# Shaping a minibinder for a DUF960 family protein

The target is a DUF960 family protein from Brochothrix thermosphacta. Its site combines an exposed strand near the N-terminus, a neighbouring helical surface with both nonpolar and charged side chains, and a strand and loop from later in the chain.

Target sequence: MIDKYVTRVAHTEIPFVLQQLIWRLYERGYPETKKQDYLQVFIINREEGYTKITMKQERPMEKQVIPINQLFDFNGSVWLIKENEYIVMMLPSDY

Starting sequence of the 89-residue minibinder: RYEIFKAPDLSDDQFAALLLASNPKDVEFIASLLKKGEISEEALEKAAEMFEKNGKVTFNEPDGKTYTVEIDPEEVKKILKEVIKKAKQ

Predicted starting complex, target first:
Amino acid sequence: MIDKYVTRVAHTEIPFVLQQLIWRLYERGYPETKKQDYLQVFIINREEGYTKITMKQERPMEKQVIPINQLFDFNGSVWLIKENEYIVMMLPSDY
Amino acid sequence: RYEIFKAPDLSDDQFAALLLASNPKDVEFIASLLKKGEISEEALEKAAEMFEKNGKVTFNEPDGKTYTVEIDPEEVKKILKEVIKKAKQ
């Protein structure tokens, strides 16, 4: 079990349901591989009538798109950064 | 530089409760999670039971605050039945 943290700004700006969904998507990983890079990027875009979540990493290069039939009050990027024995959810502005 | 807090680690039952009480409810999304095995029928049933007493479930948030979801217990039972039916199609 890895300890999970969130920055004050990320917790304040990201709806709680979306935070939990992002953690679940992270734990599920990518269809092609279980190898995960230290940086996971989640891009949240509001579309017409739904939310598109793009989950991606650089090494190995992986990307998956998850359409959600729900609109969240959030639009932007969320980063999960793994440090040794813990992982932090943050906004790019936290970095 | 940033301040960090330990993120809440929701059980499958707690996550299911959050999904069932979300507004708007996305029966197709929840059913897709059930069909893929990302959440169990047992977790959804236990989550529906969490609302029976007063229609509310409370989660602890970082920094000591709480987050409460509320739904009519009869409505959550209807949503649960719809989710299970959709997942078996």

The binder begins with its first strand paired to target Lys4 through Arg8, and its first two helices facing the adjoining surface. All structures and binding effects here come from computation, not experiment. Mutations are always in the binder, and each mutant is compared with the parent sequence, the best design up to that point.

## 1. E28T

E28T is predicted to weaken binding. Glu28, in the binder's second helix, only grazes target Asn69, and threonine makes no lasting contact. Contacts shift elsewhere, with binder Phe15 leaving target Gln20, but none clearly explains the result. The mutation is dropped.

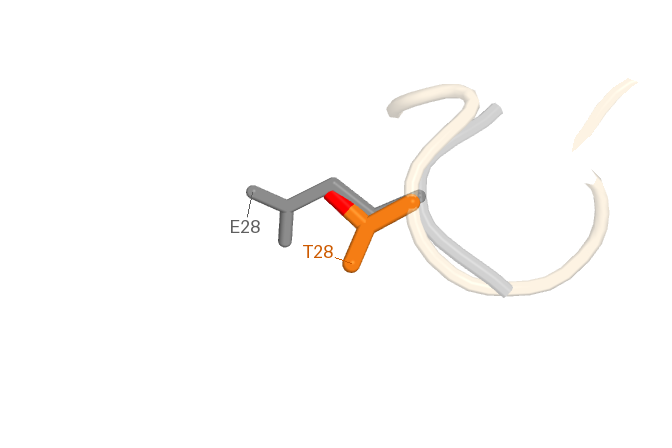
E28T in overlay, with the old side chain gray and the new one orange; target residues, blue in close-ups, are too distant to appear. Throughout, dashed lines are the polar contacts of just the one model drawn; the text goes by what most predictions agree on, which may be fewer bonds.

## 2. S32Q

With S32Q, predicted binding is about the same. Ser32, in the second helix, has no steady partner. The longer glutamine hydrogen-bonds to the backbone of target Pro67 and Asn69 and rests against Ile68 and Asn69. These added contacts bring no clear gain, and the parent sequence stays.

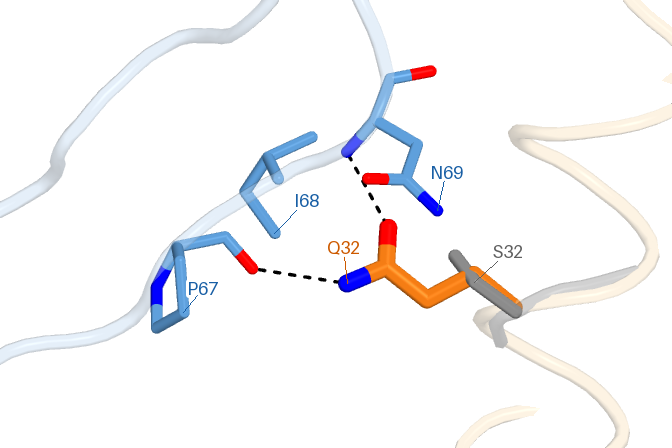
S32Q in overlay, with target Pro67, Ile68 and Asn69.

## 3. F5K/S11D/F59L

The F5K/S11D/F59L mutant is predicted to bind worse. Lys5 preserves the strand pairing with target Val6 but trades packing against Arg8 for contacts with Val6 and His11. Asp11 loses serine's faint contact with target Arg24. In the binder's second strand, Leu59 gives up phenylalanine's contact with target Phe16. Lost aromatic packing is a plausible cause, and the set is discarded.

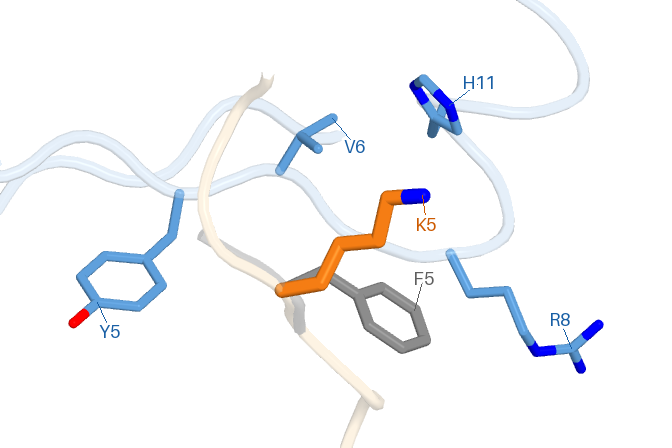
F5K, with target Tyr5, Val6, Arg8 and His11.

## 4. E3P/F15Y/D63A

E3P/F15Y/D63A is predicted to destabilize the complex greatly. Pro3 keeps a backbone hydrogen bond to target Arg8 but cannot form glutamate's salt bridge, and Ala63 removes another acid near that arginine. In the first helix, Tyr15 keeps phenylalanine's contact with target Arg24 but loses Gln20. The three effects cannot be separated, and none of the mutations is kept.

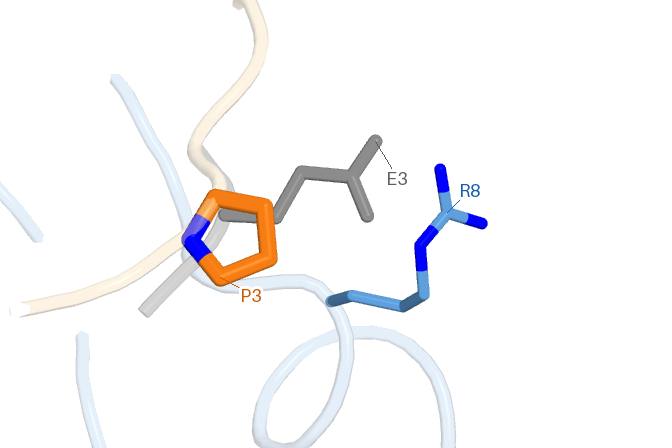
E3P, with target Arg8.

## 5. E38L

E38L is expected to give a much stronger binder. Glu38, in the loop after the second helix, lies against target Arg28 without forming a salt bridge. Leucine keeps that contact, adds target Leu25 and makes a backbone hydrogen bond to Arg24. Nearby, binder Leu33 now meets target Leu21.

Arginine has a hydrocarbon stem below its charged tip, so two arginines and a leucine can offer a fairly nonpolar surface. Leu38 probably covers it better than an acid can. This mutant becomes the parent sequence.

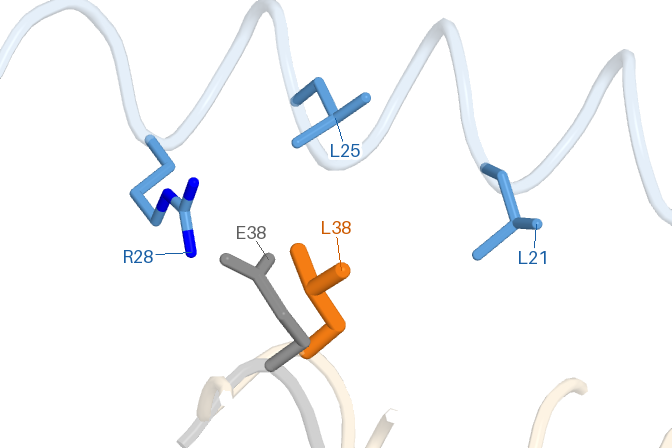
E38L in overlay, with target Leu21, Leu25 and Arg28.

## 6. I4Y/A7M

Under I4Y/A7M, the modelled interface deteriorates. In the paired strand, Tyr4 retains isoleucine's contacts with target Tyr5, Thr7 and Val88 but loses Val6. Met7, just past the strand, touches the same target residues as alanine, including Lys4 and Trp23. The extra bulk finds no new partners and may fit less well, so neither mutation is retained.

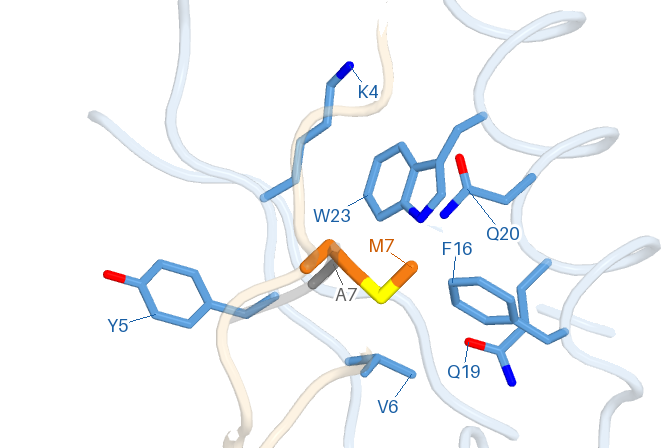
A7M, with target residues including Lys4, Tyr5, Val6 and Trp23.

## 7. A7D/D26N/Y67F

A7D/D26N/Y67F is predicted to strengthen binding. Asp7 gives up alanine's packing against target Tyr5 and Val6, keeps the backbone bond to Lys4, and adds hydrogen bonds to Gln20 and Trp23. Both have NH groups suited to a carboxylate.

At loop position 26, aspartate only brushes target Gln70, whereas asparagine, which can also donate hydrogen bonds, bonds to Gln70 and the Asn69 backbone. In the third strand, Tyr67 has no steady contact in this parent, while Phe67 packs against target Phe16. Any of the three may contribute, and all enter the parent sequence.

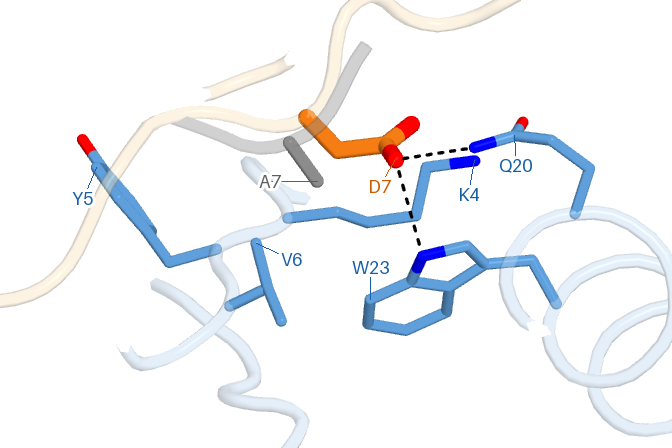
A7D, with target Lys4, Tyr5, Val6, Gln20 and Trp23.

## 8. S32Q/K36M

The S32Q/K36M mutant is predicted to bind better. Gln32 again reaches the backbone of target Pro67 and Asn69, where serine hardly makes contact. Further along the helix, Met36 loses lysine's backbone bond to target Arg28 and only skims Leu25, Arg28 and Ile66.

Removing a positive charge near the arginine may help. However, S32Q was tried alone only in an earlier background, so the gain cannot be assigned to K36M. Both are carried forward.

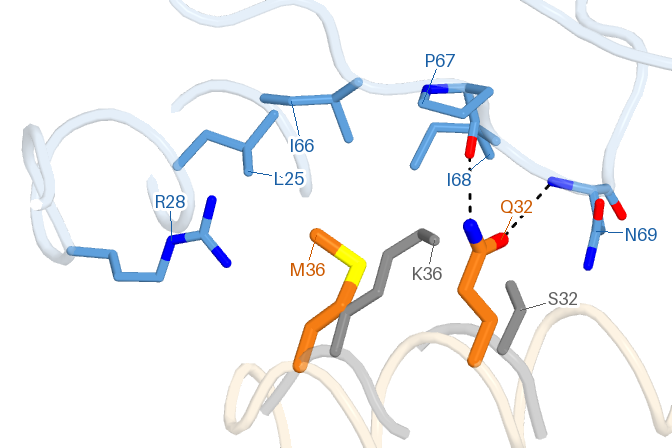
S32Q/K36M, with target Leu25, Arg28 and Ile66 through Asn69.

## 9. K6L/D9N

K6L/D9N leaves predicted binding essentially unchanged. Leu6 still lies against target Tyr5 but replaces the salt bridge to Asp3 with simple packing. In the following loop, Asn9 loses the salt bridge to target Lys4. These ion pairs seem to add little, perhaps because water competes for them. The parent sequence is unchanged.

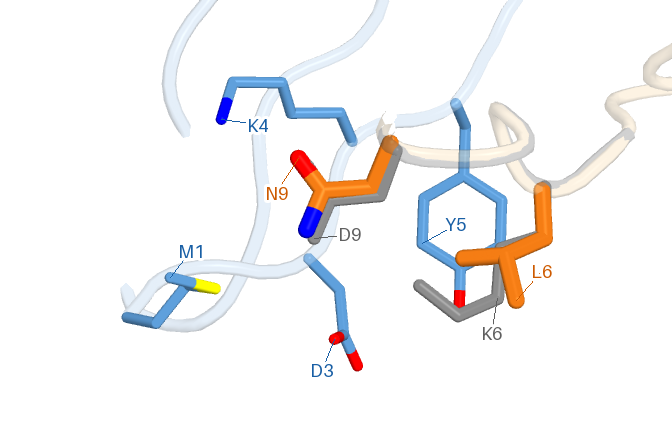
K6L/D9N, with target Met1, Asp3, Lys4 and Tyr5.

## 10. K6Y/D7M/L33Q

A weaker binder is expected from K6Y/D7M/L33Q. Tyr6 loses the salt bridge to target Asp3, and Gln33, like leucine, only grazes target Leu21. Met7 touches more residues than aspartate but forfeits the hydrogen bonds to target Gln20 and Trp23, while binder Pro8 and Leu10 leave target Phe16. Since mutant 9 tolerates losing the salt bridge, position 7 is the likelier cause. The set is dropped.

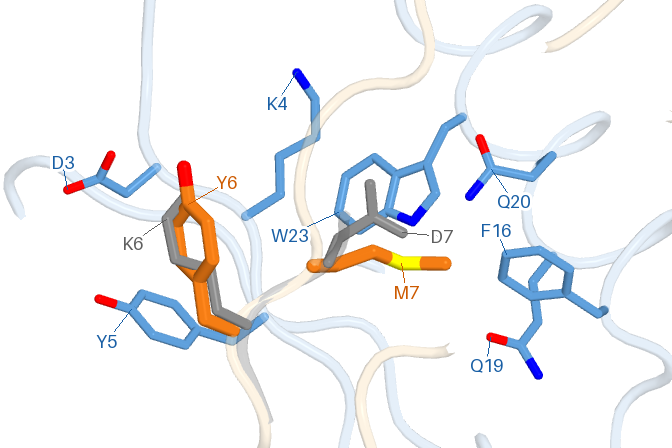
K6Y/D7M, with target residues including Asp3, Tyr5, Gln20 and Trp23.

## 11. E61A

E61A has little effect on predicted binding. Glu61, in the second strand, hydrogen-bonds to and packs against target His11. Alanine does neither, although binder Phe5 now touches the histidine and may compensate. The hydrogen bond appears dispensable, but with no gain the parent sequence stays.

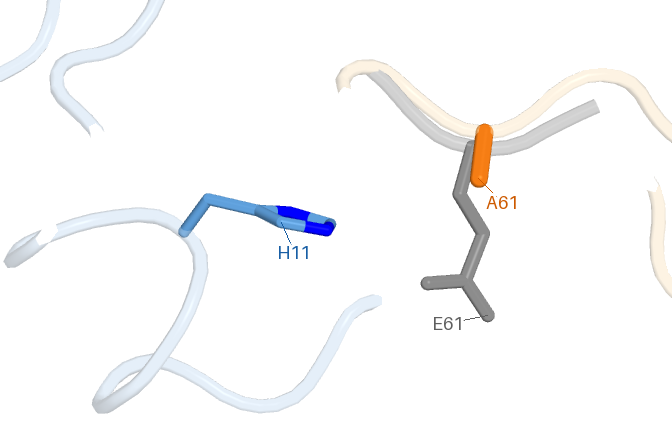
E61A, with target His11.

## 12. A47G/E61K/I71L

With A47G/E61K/I71L, the modelled interface holds about level. Binder positions 47, in the third helix, and 71, in a loop, have no steady target contact before or after. Lys61 still packs against target His11, and binder Asp63 supplies a hydrogen bond in place of glutamate's. Even charge reversal seems tolerated here, though nothing is carried forward.

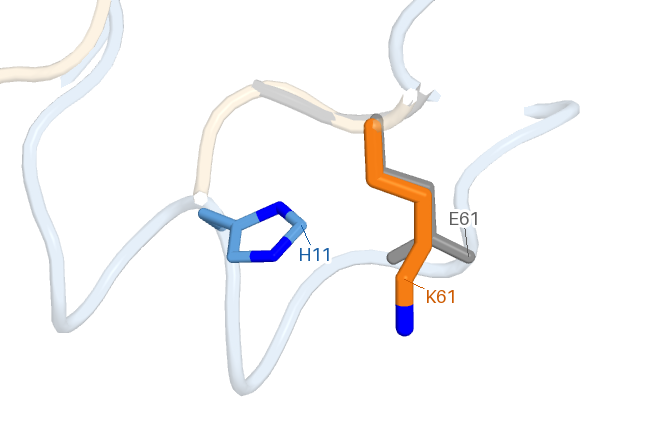
E61K, with target His11.

## 13. D7N/F15E/L38Q

D7N/F15E/L38Q is predicted to weaken binding sharply. Asn7 keeps the hydrogen bond to target Gln20 but loses the one to Trp23. Glu15 exchanges aromatic packing against target Gln20 and Arg24 for a salt bridge to Arg24. Gln38 touches only target Arg28, losing leucine's contacts with Arg24 and Leu25. One ion pair probably cannot repay so much lost nonpolar contact, and the mutant is discarded.

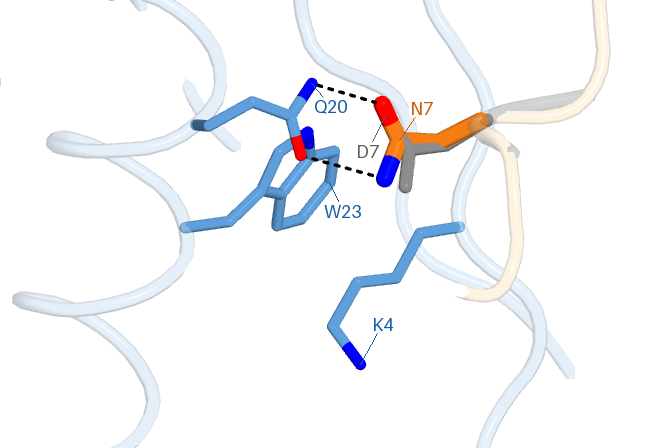
D7N, with target Lys4, Gln20 and Trp23.

## 14. E3V/F15W

The E3V/F15W mutant is predicted to bind about as well as the parent sequence. Val3 loses the salt bridge to target Arg8 but keeps the backbone bond and packing. Trp15 retains target Gln20 and Arg24 and extends to Val17 and Leu21. A larger ring evidently fits, although a gain there could mask a loss at position 3. Neither mutation is adopted.

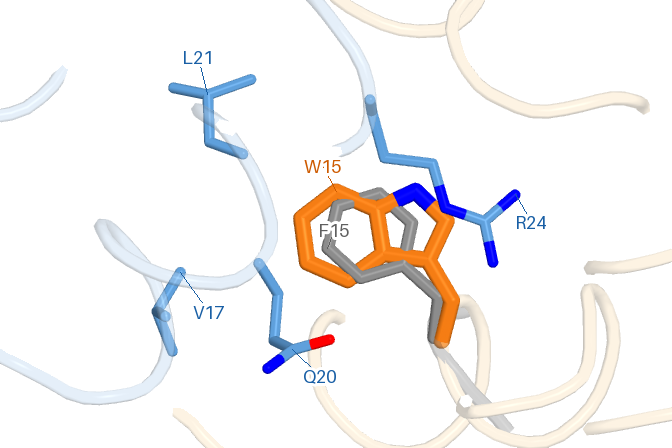
F15W, with target Val17, Gln20, Leu21 and Arg24.

## 15. F29M/L38K/D63N

For F29M/L38K/D63N, the modelled interface deteriorates severely, and the binder shifts position. Phe29, in the second helix, nestles among target Val17, Ile68, Asn69, Gln70 and Phe72, whereas Met29 lies against Arg28 and Ile66. Lys38 loses leucine's packing, perhaps repelled by the target's arginines, and Asn63 leaves target His11. Even the distant backbone bond from binder Asp7 to target Lys4 breaks. Changing two likely hydrophobic anchors together may explain the shift. The parent sequence stays.

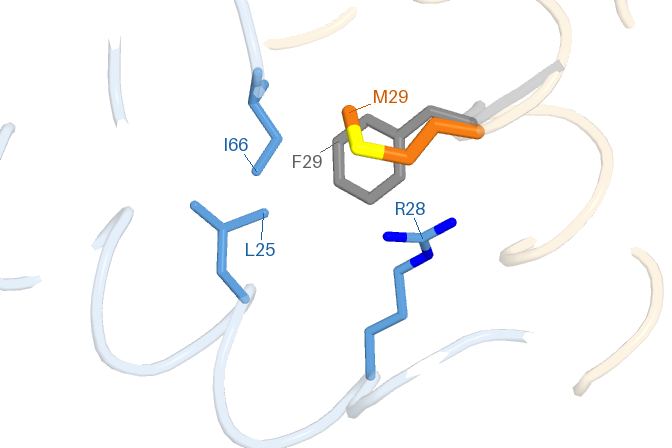
F29M in overlay, with target Leu25, Arg28 and Ile66.

## 16. L34A

Predicted binding scarcely changes with L34A. Position 34 lies in the second helix, and neither leucine nor alanine makes steady contact with the target, which fits the neutral result. Leu34 is retained.

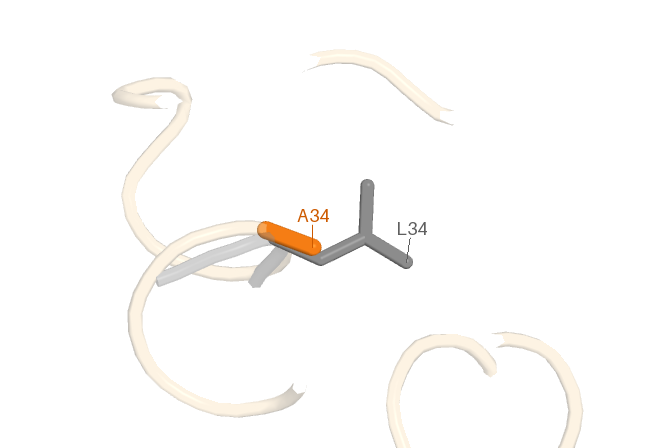
L34A, with no target residue near enough to be drawn.

## 17. E3S/F15Q/L38S

E3S/F15Q/L38S is expected to be a far weaker binder. No reliable bound arrangement emerges, so the new contacts are unknown. The mutations remove the acid that pairs with target Arg8, the ring against Gln20 and Arg24, and the leucine against Arg24, Leu25 and Arg28. As in mutant 13, making binder positions 15 and 38 polar together is the likely cause. The set is dropped.

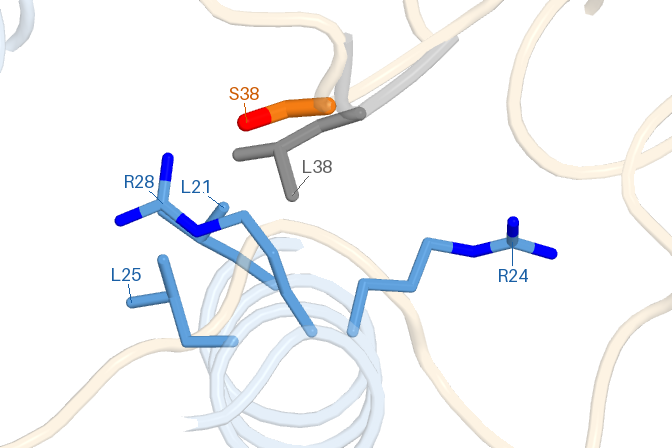
L38S laid onto the parent sequence's pose, with target Leu21, Arg24, Leu25 and Arg28.

## The final design

The best design overall is mutant 8, which carries A7D/D26N/S32Q/K36M/E38L/Y67F. It is predicted to bind far better than the starting sequence, and its interface is modelled with confidence.

Final sequence: RYEIFKDPDLSDDQFAALLLASNPKNVEFIAQLLKMGLISEEALEKAAEMFEKNGKVTFNEPDGKTFTVEIDPEEVKKILKEVIKKAKQ

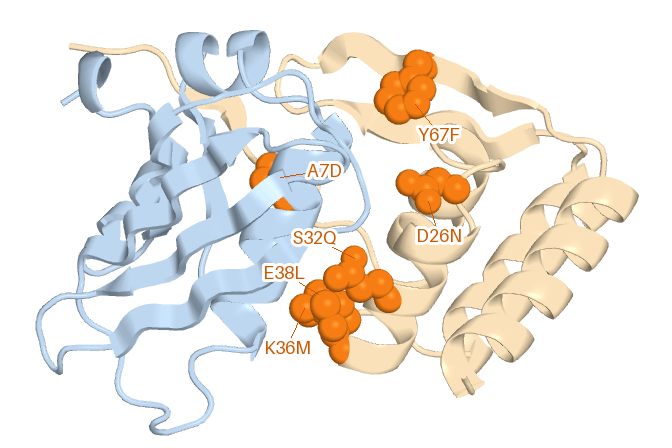
The final complex, with the target pale blue, the binder pale orange and side chains that differ from the start as orange spheres.

## What this target wants from a binder

The predictions favor a paired strand backed by hydrophobic anchors. Binder residues 3, 5 and 7 make backbone hydrogen bonds to target Arg8, Val6 and Lys4, with Ile4 packed alongside. The clearest side-chain preference is for leucine at binder position 38, against target Arg24, Leu25 and Arg28. Evidence from combined mutations also favors phenylalanine or tryptophan at 15, phenylalanine at 29, and nonpolar residues around target Phe16, including binder Leu10, Leu18 and Phe67.

Polar groups appear useful where they meet specific partners: binder Asp7 with target Gln20 and Trp23, and binder Asn26 and Gln32 with the target's Pro67 to Gln70 segment. Each is adopted with other mutations, Gln32 alongside Met36, so their individual worth is uncertain. Binder positions 6, 9, 34 and 61 seem tolerant of change.

The predictions argue against methionine at binder position 7, threonine at 28 and, above all, polar or charged replacements at 15 and 38, which appear only in mutants expected to bind far worse than their parent sequence. Although the target's helix displays arginines, the models favor covering their stems with nonpolar side chains at these two positions.